User: A binder for this AsnC family transcriptional regulator from Aurantimonadaceae must satisfy the backbone hydrogen bonds of a strand edge while fitting the mixed greasy and polar surface of a neighboring helix. How does the starting minibinder approach that?

Target: MPPGRIKLDDRDIKILTILQSEGRIPKATLAERVNLSPTPCWERLNRLEEAGIIEGYGAMIAESTYGPLTVLFVMMEIESHRTEDFAAFEAAIRDVPEIVECFSVSGGFDYLCKFVTRDLASYQAIIDKLLSNGAGVKRYFSYPVMTSIKKAPIPIQMIADTAR

Starting binder: GKALELAIIVEGNDVSAFVKDSKGNEHELDFKKSDLIKLTDDGEYYINVDGFMVIVHLSKNDFPFHIEAIEQ

Predicted complex (target, then binder):
């Protein structure tokens, strides 16, 4: 999220809400939905993009596209809590495409990560790579995902309503 | 058969495996990394705990990162 502060009005929020589920909506249709003529709608959209409020667009790909995948949530506490050891571990995380999310967390673990891999062998290769840096893992807790129940975008309309 | 759900907690030499058997009953299997017996050259080890054969997968740095449990 860029550090700049931009005030979003109700039309901006509606634009964002629509785009979160209809990223390929024709711009004229978007303008109609938010009760704007095309030029003012396009100006708002450009402003949201340039300000970094809209970080990008992408397709949502079904996880079942190539058959069953191995999905895990993993919590880790590394042995060394030196700044350079955190930085090295985080850099290694960024270089692994199969780690699709990773959060620095508080309360007894250092990281919570989501892994999406083809199989156990692929997962093992990632673990080997991550642990090769010598930092060591003090605690490790892994949760294989059995079923994905819900995946939703940030509820921008609800958050905007609360911020009033 | 194999247990349905496998979570692993590793803290040094202490390993806890949380498994759900074919009847849906949950089990906590506790063992020591040092008690593992080599099964293959591919990083698989095993231990028998509380009626399960637990297969433990170790990384090249000997870190137990994954388990499978076979109900007996």
């Amino acid at each position: 999220m860029p550090p700049g502060r931009i005030k979003l009005d109700d039309r901006d929020i509606k634009i964002l809400t629509i785009l979160q589920s209809e990223g390929r909506i024709p711009k004229a249709t978007l303008a109609e939905r938010v009760n704007l003529s095309p030029t003012p709608c396009w100006e708002r959209l450009n402003r949201l993009e340039e300000a970094g409020i809209i970080e990008g667009y992408g397709a949502m790909i079904a996880e079942s596209t190539y058959g069953p995948l191995t999905v895990l949530f993993v919590m880790m506490e590394i042995e060394s809590h030196r700044t350079e050891d955190f930085a090295a571990f985080e850099a290694a995380i960024r270089d692994v495409p199969e780690i699709v999310e990773c959060f620095s967390v508080s309360g007894g673990f250092d990281y919570l990560c989501k892994f999406v891999t083809r199989d156990l062998a692929s997962y093992q290769a990632i673990i080997d790579k991550l642990l090769s840096n010598g930092a060591g893992v003090k605690r490790y807790f892994s949760y294989p995902v059995m079923t994905s129940i819900k995946k939703a975008p940030i509820p921008i309309q609800m958050i905007a309503d609360t911020a009033r | 058969g194999k247990a349905l759900e496998l979570a692993i907690i590793v803290e040094g030499n202490d390993v806890s495996a949380f498994v759900k058997d074919s009847k849906g009953n949950e089990h906590e299997l506790d063992f020591k990394k040092s008690d593992l017996i080599k099964l293959t050259d591919d990083g698989e080890y095993y231990i028998n705990v509380d009626g399960f054969m637990v297969i433990v997968h170790l990384s090249k740095n000997d870190f137990p990162f994954h388990i499978e449990a076979i109900e007996q």

Expert: All structures and binding effects here are computed predictions, not laboratory measurements. Binder Ile8 and Val10, in the first strand, pair with the backbone of target Ser142 and Tyr140. The binder's loop around Asn61 and its sixth strand cover the helix.

User: What does the binder mutation pair Leu6→Ile + Ile8→Gln do?

Expert: Predicted binding is reduced. Binder Leu6 only grazes the target, while Ile8 rests against target Tyr140 and Ser142. The variant has no reliable placement. Adding polarity at position 8 may be responsible, but the mutations are not separated.

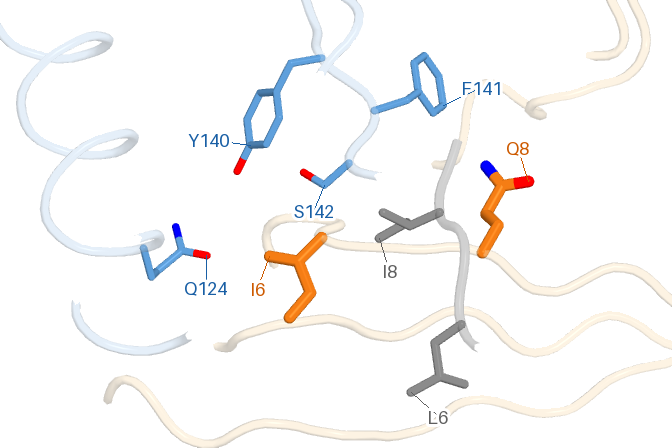
Leu6→Ile + Ile8→Gln near target Tyr140 and Ser142, with old side chains gray, new ones orange and target residues blue. Dashes in these pictures mark polar contacts in a single prediction; the text goes by what most predictions agree on, which may be fewer bonds.

User: And Phe65→Tyr, in the sixth strand?

Expert: It comes out behind the parent, the best design so far, in the prediction. The original ring lies against target Tyr123, Gln124, Ile127 and Tyr140. With the hydroxyl added, docking becomes uncertain, leaving the cause unclear.

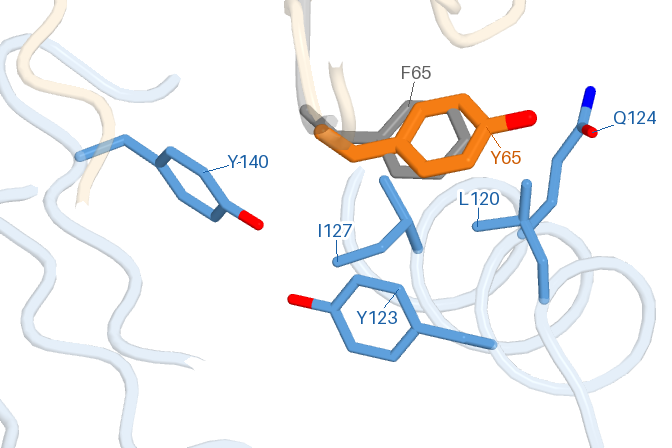
Phe65→Tyr overlaid on the parent's pose, by target Tyr123, Ile127 and Tyr140.

User: What about Ile8→Asn?

Expert: This is predicted to impair binding, and no dependable complex emerges. A small amide probably replaces isoleucine's hydrocarbon poorly against target Tyr140, and asparagine also favors strands less.

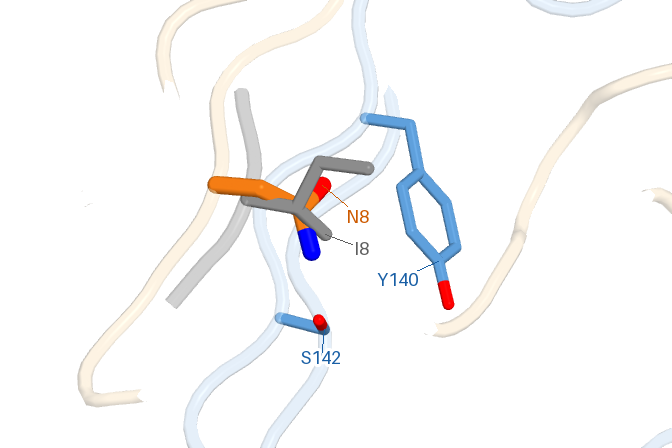
Ile8→Asn overlaid on the parent's pose, by target Tyr140 and Ser142.

User: How does Leu58→Tyr fare, in the fifth strand?

Expert: The modelled interface deteriorates, with no trustworthy pose. Leucine only brushes target Gln124, so direct contacts explain little.

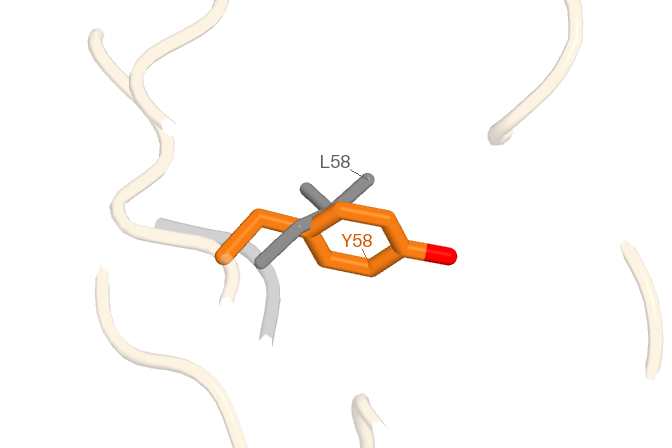
Leu58→Tyr overlaid on the parent's pose, with no target residue close enough to draw.

User: And Ile9→Leu, in the first strand?

Expert: The modelled interface improves, and this becomes the parent. Both isomers touch target Phe141, but moving the branch away from the backbone may let the binder settle differently. Binder Phe18 now reaches that ring, while Ser59 and Asn61 hydrogen-bond to target Asp128. In exchange, binder Ile8 leaves target Tyr140, binder His57 leaves target Leu120, and binder Asn61 loses its bond to target Leu131.

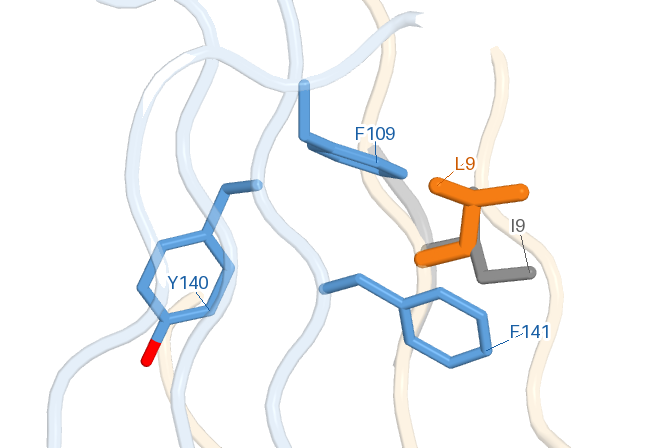
Ile9→Leu beside target Phe109, Tyr140 and Phe141.

User: What does Leu58→Ser do to that parent?

Expert: Predicted binding is sharply reduced, and the binder cannot be placed reliably. Since both tyrosine and serine fare poorly where leucine hardly meets the target, it may support the binder's own fold.

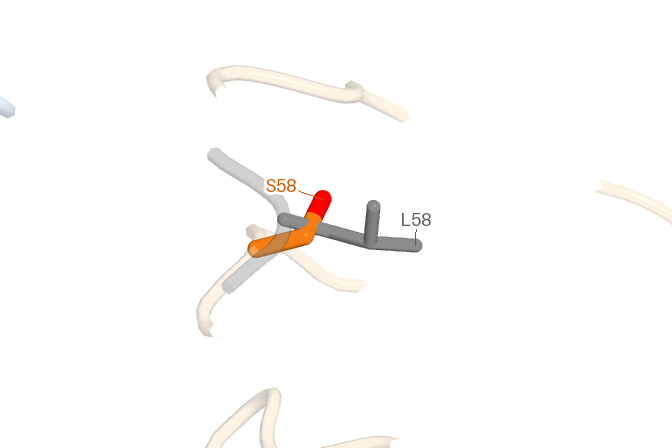
Leu58→Ser overlaid on the parent's pose, with no target residue within drawing range.

User: And Lys60→Glu + Asn61→Lys, in the loop?

Expert: The pair comes out far behind in the prediction. Both original residues hydrogen-bond with target Asp128, Lys60 through its backbone, whereas the variant finds no convincing pose. Glutamate might repel that aspartate, or lysine might fail to replace asparagine's bond; this step cannot distinguish them.

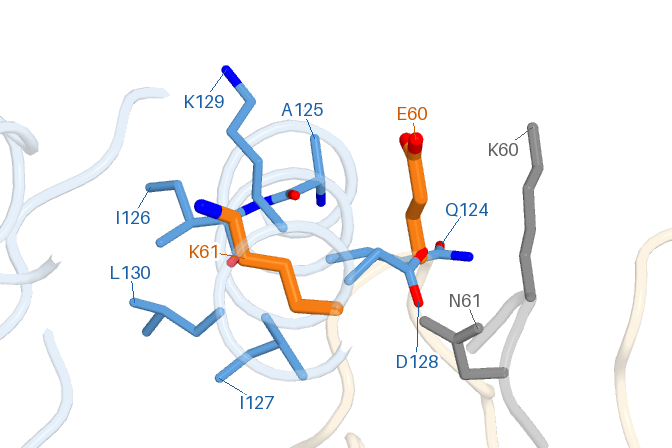
Lys60→Glu + Asn61→Lys overlaid on the parent's pose, along target Gln124 to Leu130.

User: What about Phe63→Gln, in the same loop?

Expert: Predicted binding is essentially unchanged, so the parent stays. Glutamine keeps contact with target Leu131 but gives up Val137 and Tyr140, while a backbone hydrogen bond to that tyrosine passes from binder Phe65 to Pro64. The aromatic ring seems dispensable here.

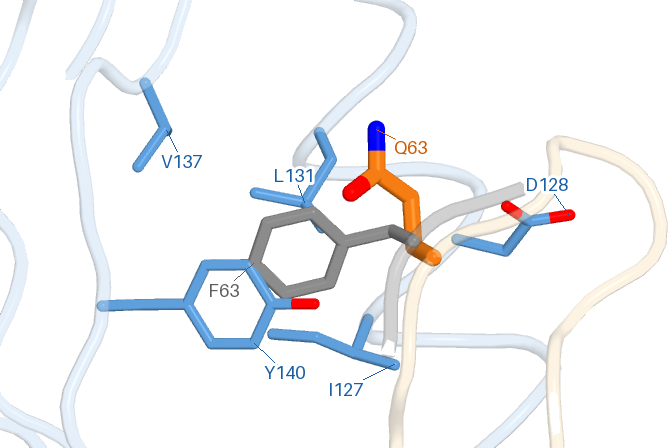
Phe63→Gln near target Leu131, Val137 and Tyr140.

User: How about Val10→Phe, in the first strand?

Expert: It is predicted to impair binding. Either residue pairs with and leans against target Tyr140. Despite added packing elsewhere, binder Phe65 loses its backbone bond to that tyrosine, so the extra bulk may shift the fit.

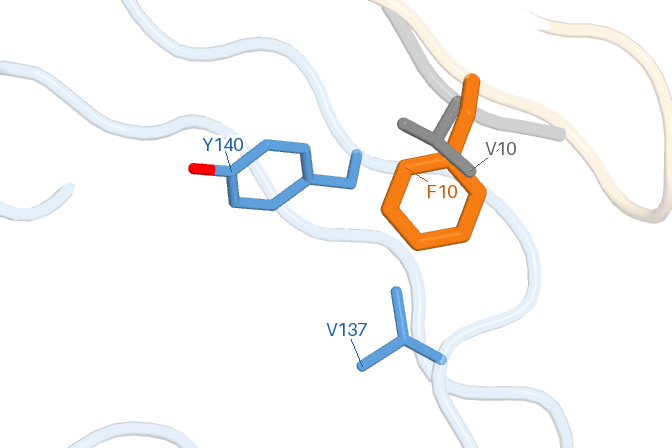
Val10→Phe beside target Val137 and Tyr140.

User: And Ile8→Val?

Expert: The modelled interface deteriorates. Backbone pairing with target Ser142 survives, and binder Pro64 replaces Phe65 in bonding to target Tyr140. These contacts explain little, though valine offers less nonpolar surface.

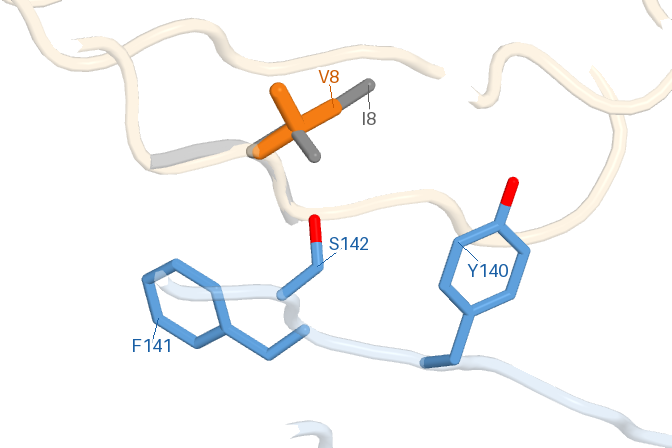
Ile8→Val beside target Tyr140, Phe141 and Ser142.

User: What happens with Asn61→Asp?

Expert: Predicted binding is greatly reduced, with no credible docking. Asparagine's amide can donate a hydrogen bond to the backbone of target Asp128. Aspartate cannot, and it brings negative charge near an acidic residue, both plausible penalties.

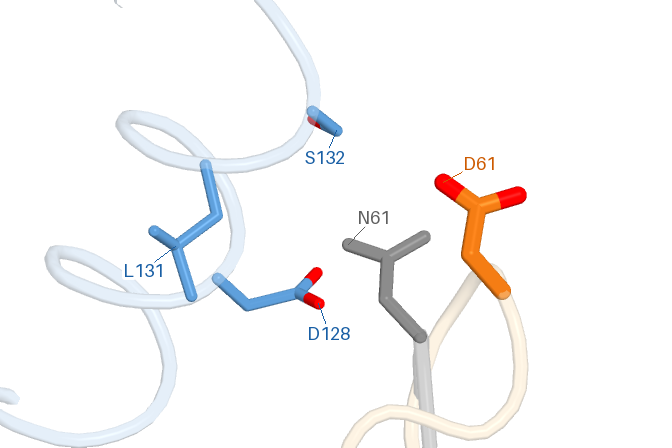
Asn61→Asp near target Asp128, Leu131 and Ser132.

User: And Leu9→Val?

Expert: This step falls far behind in the prediction and yields no reliable complex. Valine is shorter than leucine and, like isoleucine, branches next to the backbone. Both reach and shape therefore seem to matter against target Phe141.

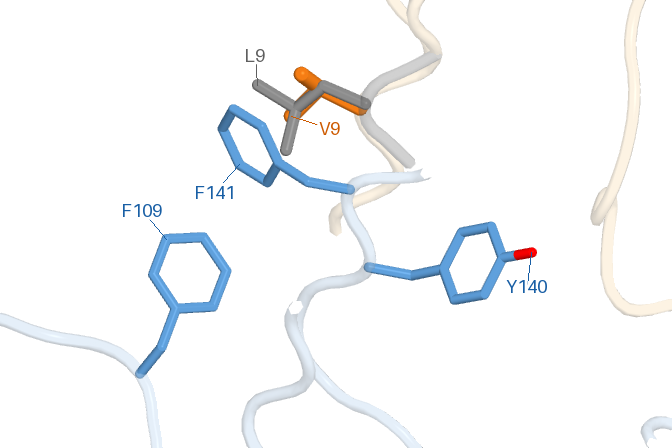
Leu9→Val near target Phe109 and Phe141.

User: What about Ile8→Trp?

Expert: Predicted binding is greatly improved, making this the parent, with Leu9 retained. Tryptophan keeps the backbone pairing with target Ser142, adds another hydrogen bond to it, and lies against target Leu72, Ser142 and Pro144. Its broad indole probably fills space that smaller residues leave empty. Binder Leu9 also gains target Phe109 and Arg139, although binder Phe63 and Phe65 lose interactions with target Tyr140.

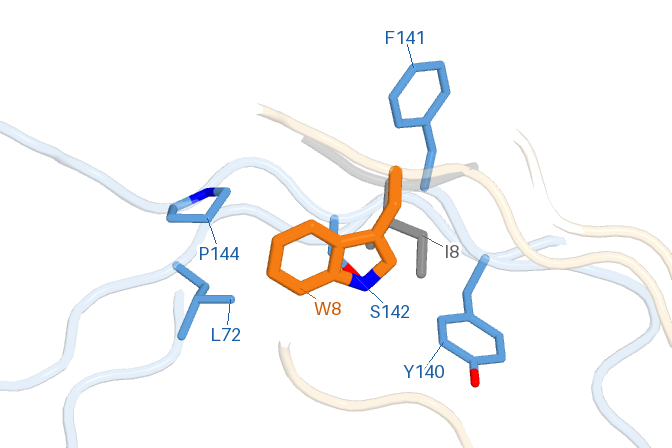
Ile8→Trp among target Leu72, Ser142 and Pro144.

User: And Ala7→Met + Val10→Ile, in the same strand?

Expert: The modelled interface deteriorates markedly. Methionine keeps alanine's contact with target Tyr143 and adds Phe141, isoleucine preserves valine's interactions, and binder Leu9 loses target Phe109. Crowding is possible, but neither mutation can be blamed alone.

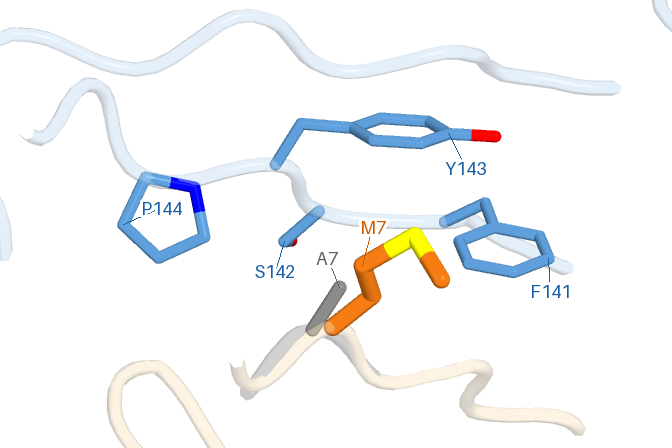
Ala7→Met beside target Phe141 and Tyr143.

User: How does Ser59→His fare, in the loop?

Expert: It is predicted to impair binding severely. Serine sits against target Gln124 and hydrogen-bonds to Asp128, while histidine leaves the placement unresolved. Its ring may be too large so near the helix.

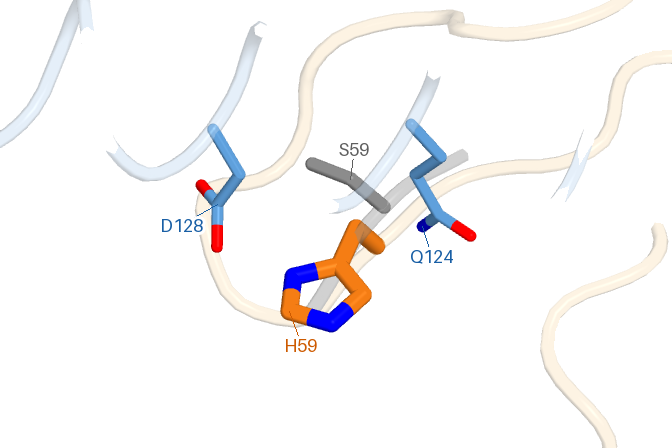
Ser59→His near target Gln124 and Asp128.

User: And Phe63→Lys?

Expert: That comes out far behind in the prediction. Phenylalanine rests on target Leu131, which lysine merely skims, and binder Asn61 loses its bond to target Ser132. Since neutral glutamine is tolerated in an earlier parent, lysine's charge or length may unsettle the loop.

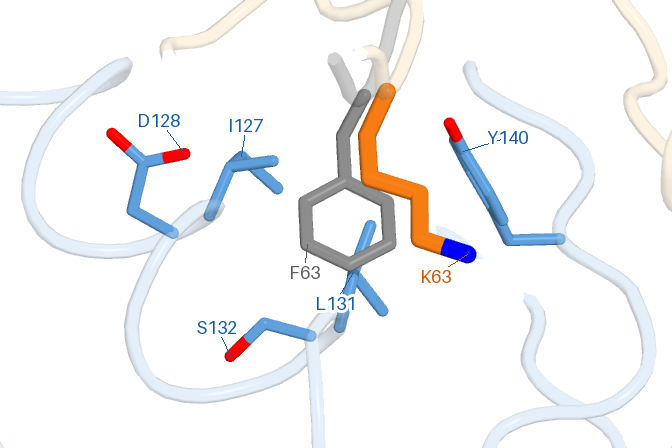
Phe63→Lys near target Ile127, Leu131 and Ser132.

User: What about Asp62→Gly + Phe65→Tyr?

Expert: Together they are predicted to improve binding, and both join the parent. Binder Asp62 has no steady contact, and glycine just brushes target Asp128, against which binder Ser59 and Phe63 now pack. Tyrosine keeps target Tyr123 and Gln124 but loses Leu120 and Ile127. Removing a negative charge and freeing the loop may help. Still, tyrosine's unfavorable result alone comes from a different parent, so glycine cannot take sole credit.

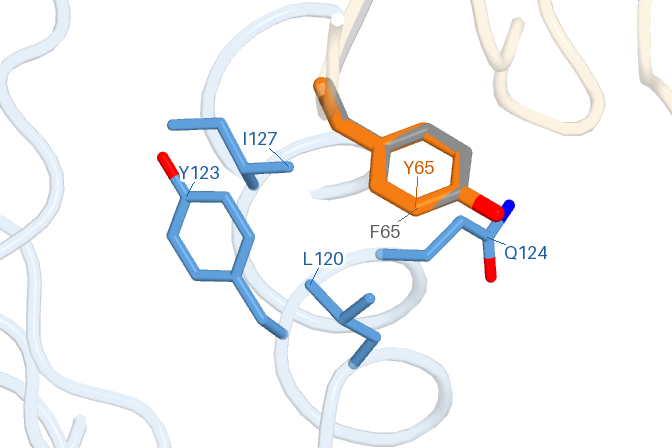
Phe65→Tyr beside target Leu120, Tyr123, Gln124 and Ile127.

User: And Ser59→Thr?

Expert: Predicted binding holds about level, and serine stays. Threonine retains the packing against target Gln124 and Asp128 and the hydrogen bond to the latter, though binder Phe63 slips off that aspartate. Either small hydroxyl residue appears to suit.

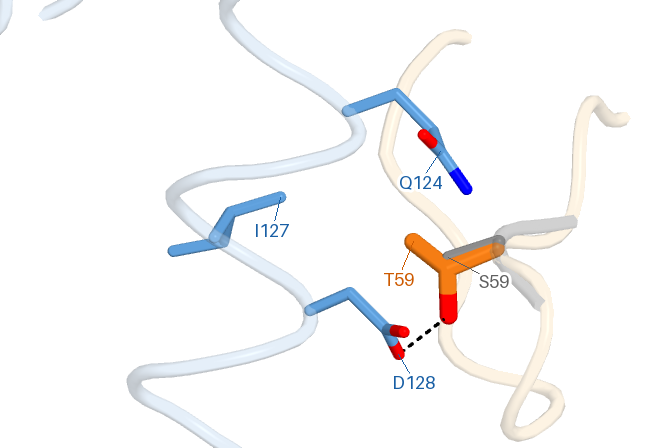
Ser59→Thr beside target Gln124 and Asp128.

User: What does Leu6→Ile + Ser59→His do?

Expert: The modelled interface deteriorates badly, leaving no dependable pose. Binder Leu6 hardly reaches target Pro144, whereas Ser59 bonds to target Asp128. Histidine is the likelier cause given its effect alone, but isoleucine may contribute.

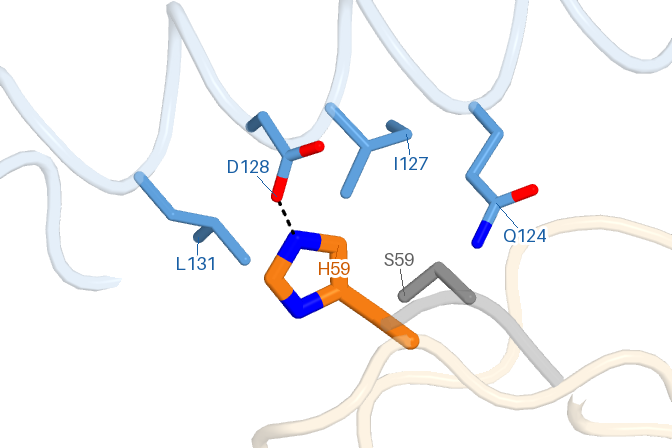
Ser59→His near target Gln124, Asp128 and Leu131.

User: Which design ranks highest overall?

Expert: The one carrying Ile8→Trp + Ile9→Leu + Asp62→Gly + Phe65→Tyr. It comes out far ahead of the start in the prediction, with a confidently modelled interface.

Its sequence: GKALELAWLVEGNDVSAFVKDSKGNEHELDFKKSDLIKLTDDGEYYINVDGFMVIVHLSKNGFPYHIEAIEQ

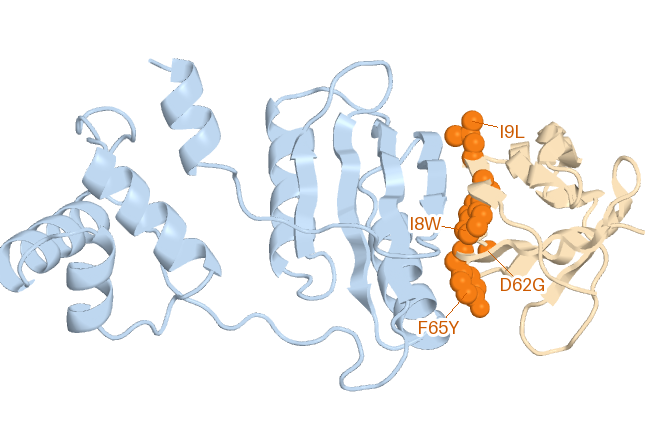
The whole final complex, with the target pale blue, the binder pale orange and side chains differing from the start as orange spheres.

User: So what does this target want from a binder?

Expert: The predictions favor a strand whose positions 8 and 10 pair with the backbone of target Ser142 and Tyr140. Binder position 8 does best with tryptophan, reaching target Leu72 and Pro144, and position 9 with leucine against target Phe109 and Phe141. Small neighbors, Ala7 and Val10, fare better than the bulkier variants tried.

Along the helix, they favor a small hydroxyl residue at binder position 59 and asparagine at 61, both bonding to target Asp128. Binder position 63 covers target Leu131 with an uncharged side chain, and an aromatic at binder position 65 meets target Tyr123 and Gln124, with tyrosine favored only in the design that also has Gly62.

They disfavor valine or small amides at binder position 8, branching next to the backbone at 9, histidine at 59, charge at 61 and lysine at 63. Binder Leu58 is also best kept, despite how little it touches the target.